Biochemist: The site features a tyrosine at the tip of a helix, just before a glycine turn. It belongs to a Spo0E-like sporulation regulatory protein from Clostridium.

The target: MKEIYSNLQLFYTAIREMEELKLKNNEAISQLNQAMEKARADLYKAIEIYGRSSNEVVIASQKLDELIVNAYKEQLNTNNK

The starting antibody Fv, numbered sequentially along each chain: VH: EVQLVESGGGLVQPGGSLRLSCAASGFTFSNAPMSWVRQAPGKGLEWVSVIAYSGKLYYADSVKGRFTISRHNSKNTLYLQMNSLRAEDTAVYYCARAGGDNNVWGQGTTVTVSS VL: DIVMTQSPSFLSASVGDRVTITCRASQGSYNYFLAWYQQKPGKAPKLLIYATSILQSGVPSRFSGSGSGTEFTLTISSLQPEDFATYYCQQYDYGTQWTFGQGTKLEIK

Structural biologist: That is target Tyr50. Every structure and binding effect here comes from computation, not experiment.

Biochemist: The first step is heavy Tyr53Thr + light Tyr92Leu.

Structural biologist: Heavy Tyr53 bonds backbone to backbone with target Ile49 and contacts Tyr50 and Gly51; light Tyr92 meets target Tyr50 and Glu56. Predicted binding is essentially unchanged, so the parent sequence stays. Threonine keeps the backbone bond and adds another, perhaps offsetting lost aromatic packing.

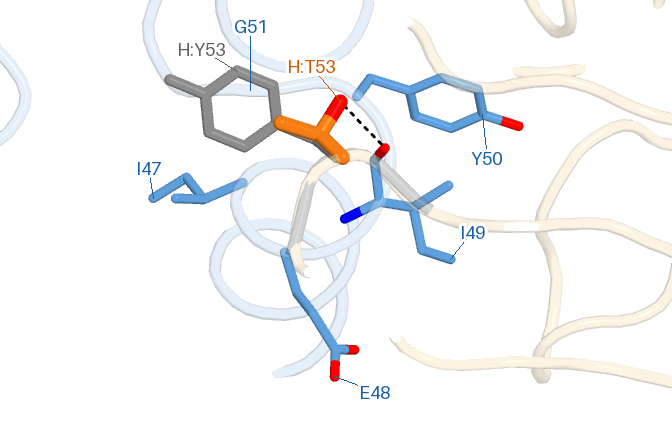
Heavy Tyr53Thr beside target Ile49, Tyr50 and Gly51, with the old side chain gray, the new orange and the target blue. Throughout, dashed lines are the polar contacts of just the one model drawn; the description keeps to bonds found in a majority of the models.

Biochemist: Heavy Lys56Pro + light Gly95Ala?

Structural biologist: The originals graze target Glu48 and Ile49, respectively. The predicted loss is large, with no reliable pose. Either swap might distort its loop.

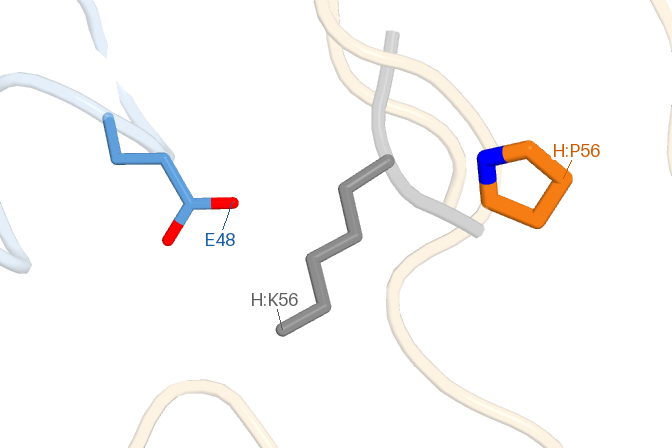
Heavy Lys56Pro, overlaid on the earlier pose, near target Glu48.

Biochemist: Light Tyr50Phe + Tyr92Arg?

Structural biologist: Light Tyr50 hydrogen-bonds to target Asn55, and Tyr92 lies against Glu56. The pair is computed to be neutral and is dropped. Phenylalanine meets target Ile59, while arginine's salt bridge to Glu56 may merely compensate for lost bonds.

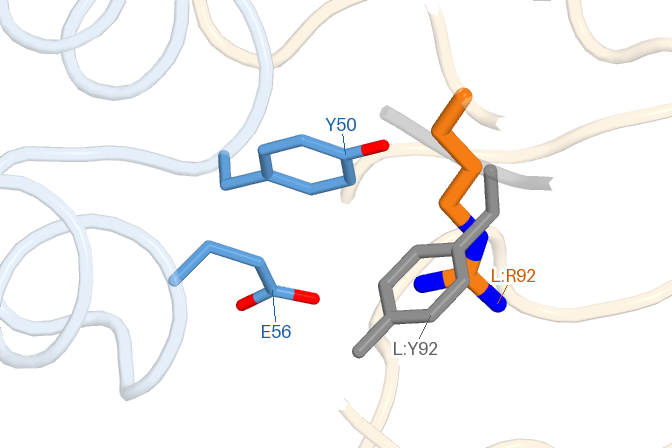
Light Tyr92Arg with target Tyr50 and Glu56.

Biochemist: Light Ile54Thr + Tyr92Leu?

Structural biologist: Ile54 only brushes target Ile59; Tyr92 still meets target Tyr50 and Glu56. This is a predicted gain and becomes the parent sequence. Threonine rests on Ile59, and leucine on target Lys45, whose long hydrocarbon stem plausibly suits it. Neither swap is isolated.

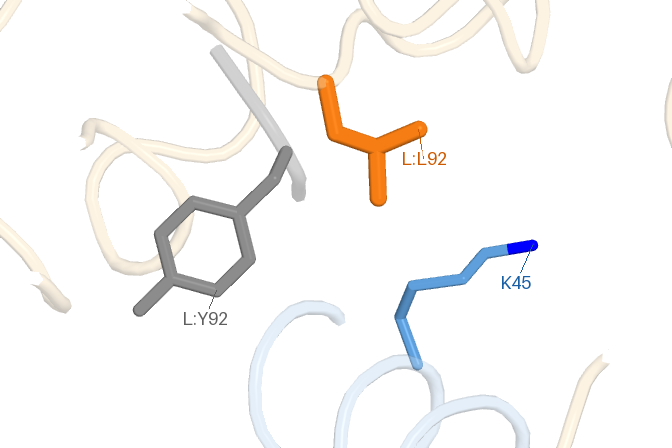
Light Tyr92Leu, old binder overlaid on the new pose, beside target Lys45.

Biochemist: Heavy Gly100Glu + light Thr54Phe?

Structural biologist: The glycine's backbone bonds to target Glu56, and the threonine contacts Ile59. Predicted binding is much weaker. The bond survives, but glutamate sits beside Glu56, probably repelling it, and phenylalanine finds no lasting partner.

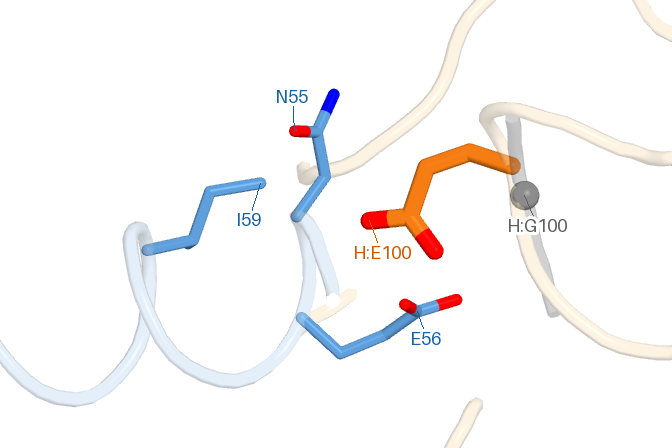
Heavy Gly100Glu near target Asn55, Glu56 and Ile59.

Biochemist: Heavy Ser54His + Tyr58Leu + Gly100Asn + light Tyr32Asp?

Structural biologist: Ser54 and Tyr58 bond to target Glu48, Gly100 to Glu56, and Tyr32 covers Asp42 and Ala60. By the model, this variant is far less likely to bind, and its placement is uncertain. Losing Tyr58's hydroxyl or bringing an acid toward Asp42 could each contribute.

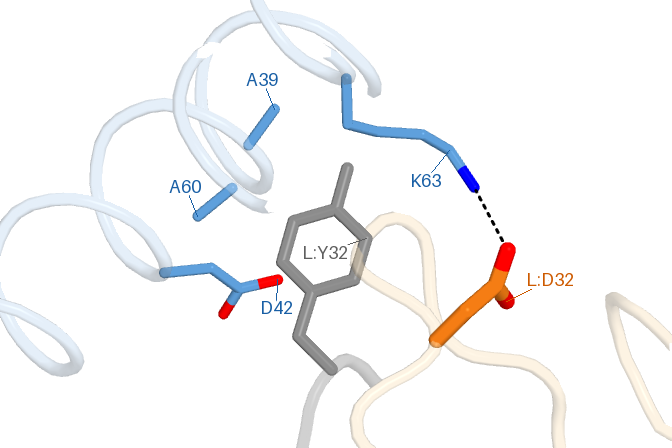
Light Tyr32Asp near target Asp42, Ala60 and Lys63.

Biochemist: Heavy Ala52Trp + light Leu92Tyr?

Structural biologist: Alanine sits against target Ile49, leucine against Lys45. The combination is computed to be highly unfavorable, without a dependable pose. The starting design accommodates Tyr92, so I suspect tryptophan is too bulky.

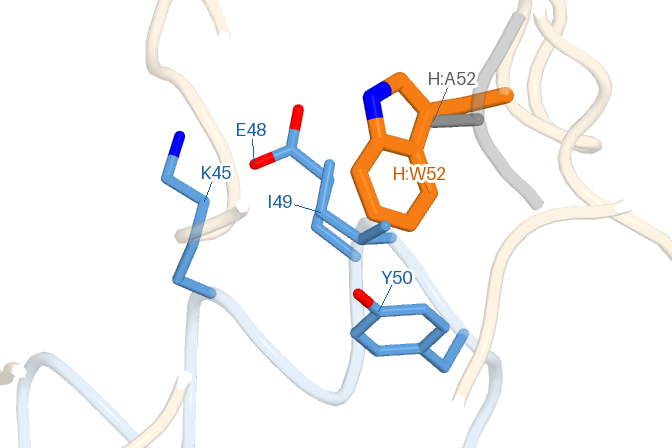
Heavy Ala52Trp, overlaid on the earlier pose, near target Glu48, Ile49 and Tyr50.

Biochemist: Light Tyr32Val + Gly95Ser?

Structural biologist: Tyr32 spans target Asp42 and Ala60; Gly95 has no regular partner. This variant is predicted to bind better and becomes the parent sequence. Valine touches target Asp42 and Glu56, light Asn31 bonds to Asp42, and light Phe33 reaches Ile49. A smaller side chain may let the loop settle closer, though serine, still without contacts, could help indirectly.

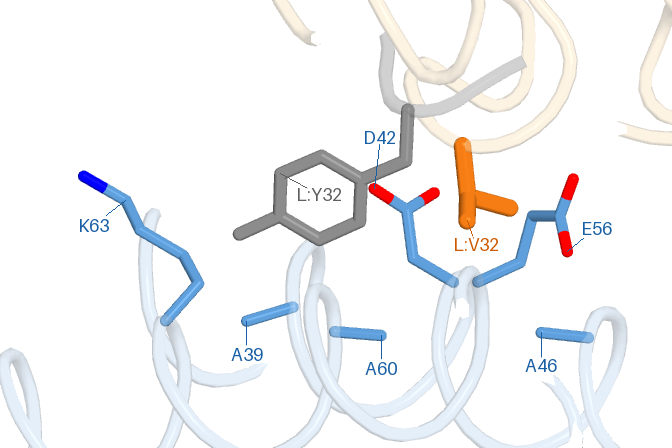
Light Tyr32Val near target Asp42, Glu56 and Ala60.

Biochemist: Light Ser29Met + Thr96Ile?

Structural biologist: Serine's backbone bonds to target Lys38, and threonine skims Lys45. Predicted binding is weaker. Methionine retains the bond and isoleucine leans on Lys45, so the contacts leave the loss unexplained.

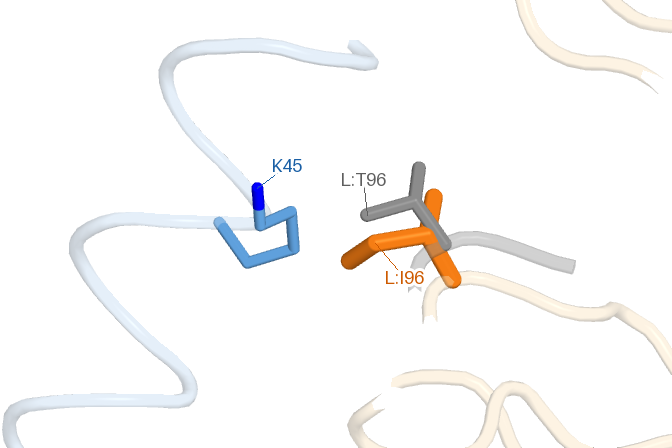
Light Thr96Ile beside target Lys45.

Biochemist: Heavy Ala98Val + light Ser29Asp + Tyr50Phe + Leu92Asn?

Structural biologist: In order, the originals graze target Tyr50, bond to Lys38, bond to Asn55 and rest on Lys45. The result is a predicted loss. Asparagine bonds to target Tyr50, but phenylalanine cannot bond to Asn55, and heavy Lys56 loses a salt bridge to Glu48. Those missing polar contacts may share the blame.

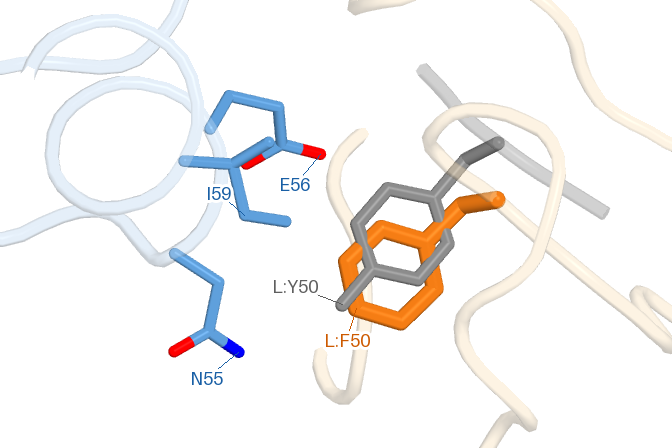
Light Tyr50Phe near target Asn55, Glu56 and Ile59.

Biochemist: Heavy Ser54Thr + light Tyr50Arg?

Structural biologist: Serine holds target Glu48 backbone to backbone; tyrosine bonds to Asn55 and lies across Asn55 and Glu56. This is predicted to bind much worse. Threonine preserves its contacts while arginine hardly reaches Asn55, making the missing ring the likelier cause.

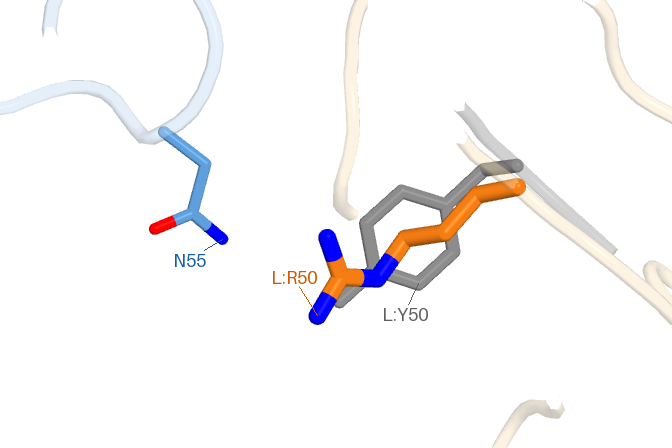
Light Tyr50Arg, old binder overlaid on the new pose, near target Asn55.

Biochemist: Light Tyr30Ser + Thr54Ile?

Structural biologist: Tyr30 covers target Ala41, Asp42 and Lys45, and Thr54 touches Ile59. Predicted binding holds about level, and the parent sequence stands. Isoleucine still meets Ile59. Serine bonds to Asp42, perhaps balancing the backbone bonds lost by light Ser29 and Asn31.

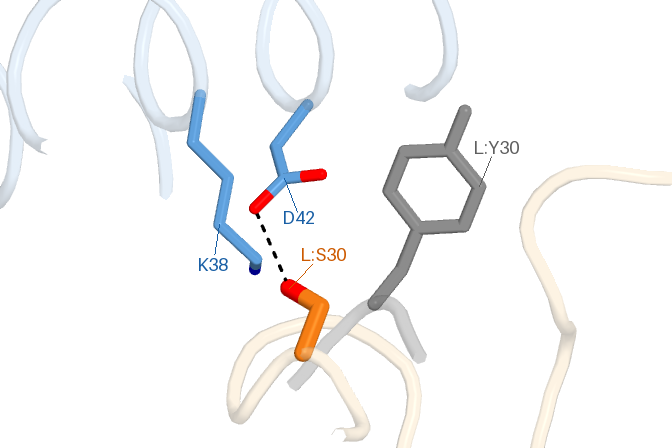
Light Tyr30Ser, old binder overlaid on the new pose, with target Lys38 and Asp42.

Biochemist: Heavy Ser54Asp + light Tyr50Leu?

Structural biologist: Again, the originals hold target Glu48 and Asn55, respectively. A large predicted loss follows. Aspartate puts negative charge beside Glu48, which loses its links to heavy Lys56 and Tyr58, and leucine leaves Asn55 for Glu56 and Ile59. Both changes plausibly hurt.

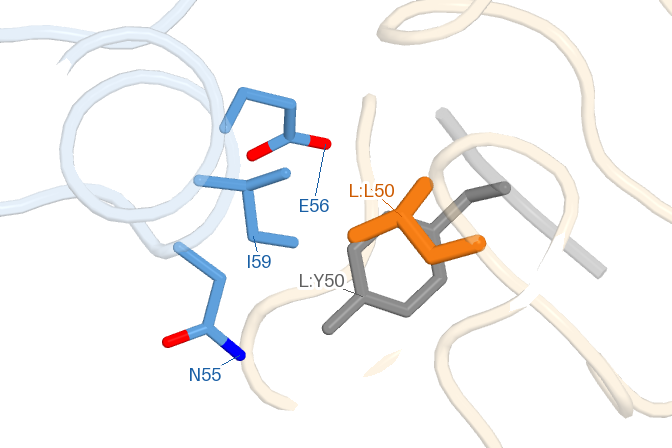
Light Tyr50Leu near target Asn55, Glu56 and Ile59.

Biochemist: Heavy Lys56Ser + Gly99Asp + light Ser29Val + Tyr30Ser?

Structural biologist: Lys56 pairs with target Glu48, Gly99 skims target Tyr50 and Glu56, Ser29 bonds to Lys38, and Tyr30 covers Ala41, Asp42 and Lys45. The set is computed to be favorable and becomes the parent sequence. Ser56 bonds to Glu48, Asp99 contacts target Tyr50, and Ser30 bonds to both Lys38 and Asp42, while Val29 has no steady partner. Short polar groups seem to suit this charged surface, but credit cannot be divided.

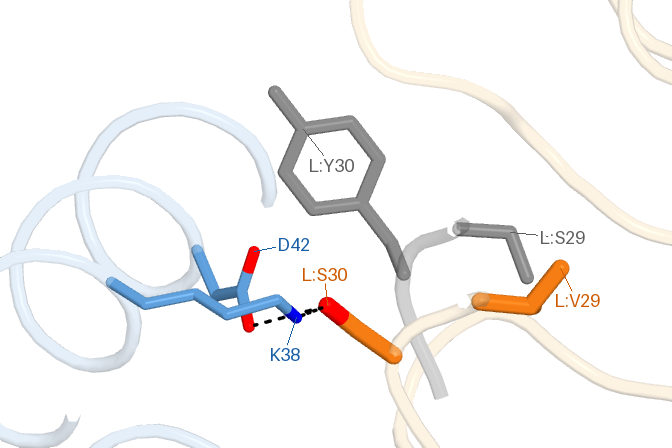
Light Tyr30Ser and Ser29Val, old binder overlaid on the new pose, with target Lys38 and Asp42.

Biochemist: Heavy Tyr53Leu + Tyr58Ile + light Tyr50Lys + Ala51Tyr?

Structural biologist: The tyrosines bond to target Ile49, Glu48 and Asn55, respectively, and alanine touches Ile59. Predicted binding is far weaker. Leu53 keeps the backbone bond and Tyr51 bonds to target Glu56, but Ile58 and Lys50 disengage, probably removing two anchors.

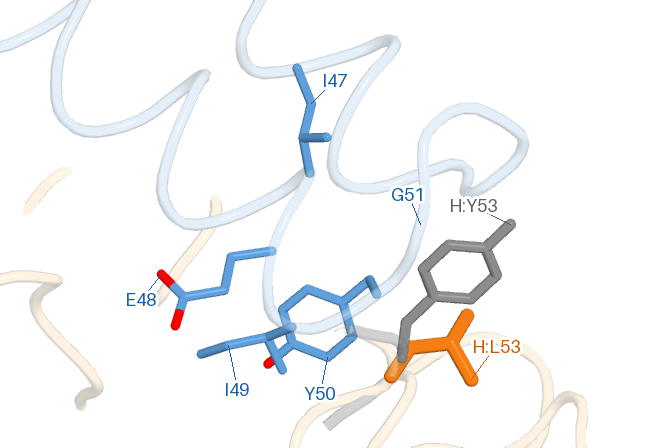
Heavy Tyr53Leu beside target Ile49, Tyr50 and Gly51.

Biochemist: Heavy Asp99His + light Val32Tyr?

Structural biologist: Aspartate rests on target Tyr50, valine on Glu56 and Ile59. The model makes this variant much less likely to bind. Histidine shifts to target Ser54, and tyrosine spreads over Asp42, Ile59, Ala60 and Lys63. Heavy Ala52 and Tyr58 both lose target Ile49, suggesting the added bulk displaces the antibody.

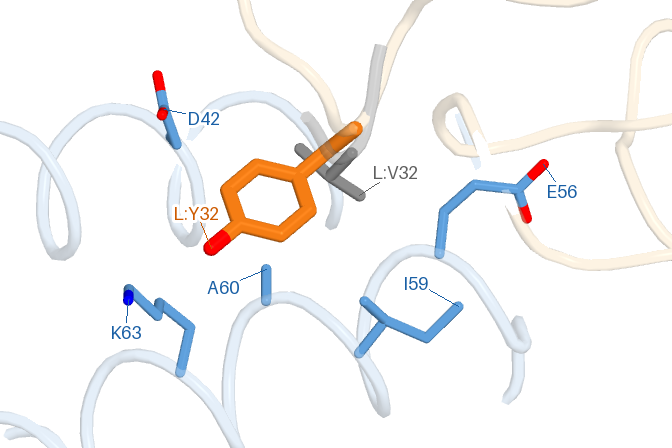
Light Val32Tyr among target Asp42, Glu56, Ile59, Ala60 and Lys63.

Biochemist: Heavy Ala98Val + Gly100Gln?

Structural biologist: Alanine grazes target Tyr50, and glycine's backbone bonds to Glu56. The pair is computed to be strongly unfavorable. Valine remains peripheral and glutamine keeps the bond, but light Phe33, Tyr50 and Thr96 lose contacts. Even an uncharged side chain may crowd position 100.

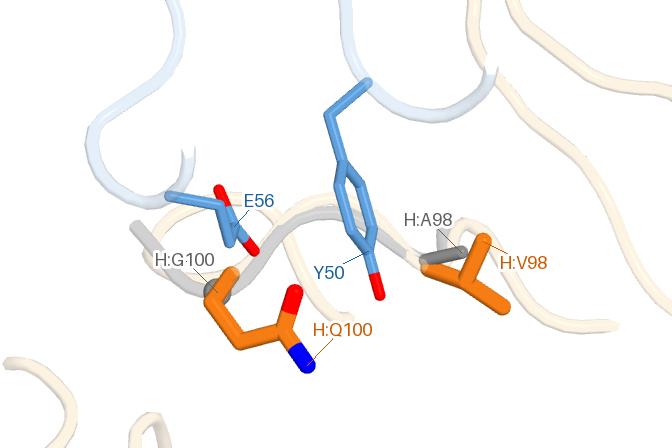
Heavy Gly100Gln and Ala98Val near target Tyr50 and Glu56.

Biochemist: Which design is best overall?

Structural biologist: The one carrying heavy Lys56Ser + Gly99Asp and light Ser29Val + Tyr30Ser + Tyr32Val + Ile54Thr + Tyr92Leu + Gly95Ser. It is predicted to bind far better than the start, with a confidently modelled interface.

Its sequence: VH: EVQLVESGGGLVQPGGSLRLSCAASGFTFSNAPMSWVRQAPGKGLEWVSVIAYSGSLYYADSVKGRFTISRHNSKNTLYLQMNSLRAEDTAVYYCARADGDNNVWGQGTTVTVSS VL: DIVMTQSPSFLSASVGDRVTITCRASQGVSNVFLAWYQQKPGKAPKLLIYATSTLQSGVPSRFSGSGSGTEFTLTISSLQPEDFATYYCQQLDYSTQWTFGQGTKLEIK

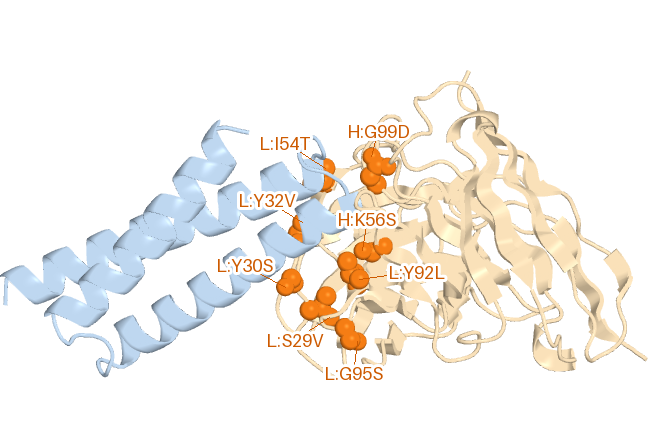
The whole final complex, target pale blue and binder pale orange, with side chains changed from the start as orange spheres.

Biochemist: So what does this target want?

Structural biologist: The predictions favor gripping the helix tip. Heavy Tyr53 and Ser54 pair with the backbone of target Ile49 and Glu48, while the hydroxyls of heavy Ser56 and Tyr58 serve Glu48. Small heavy Ala52 and aromatic light Trp98 cover Ile49, and heavy Pro33, Tyr53, Asp99 and light Phe33 surround target Tyr50.

Target Asn55 and Glu56 appear to prefer tyrosine at light 50 and glycine at heavy 100, with compact light Val32 and Ala51 against Ile59. Light Ser30 offers a short polar group to target Lys38 and Asp42, and light Leu92 and Thr96 give Lys45 packing and a hydrogen bond.

Since every swap comes in company, the cautions are inferences: avoid acids at heavy 54 and 100, bulk at heavy 52, heavy 100 and light 32, proline at heavy 56, and nonaromatic replacements at heavy 58 or light 50.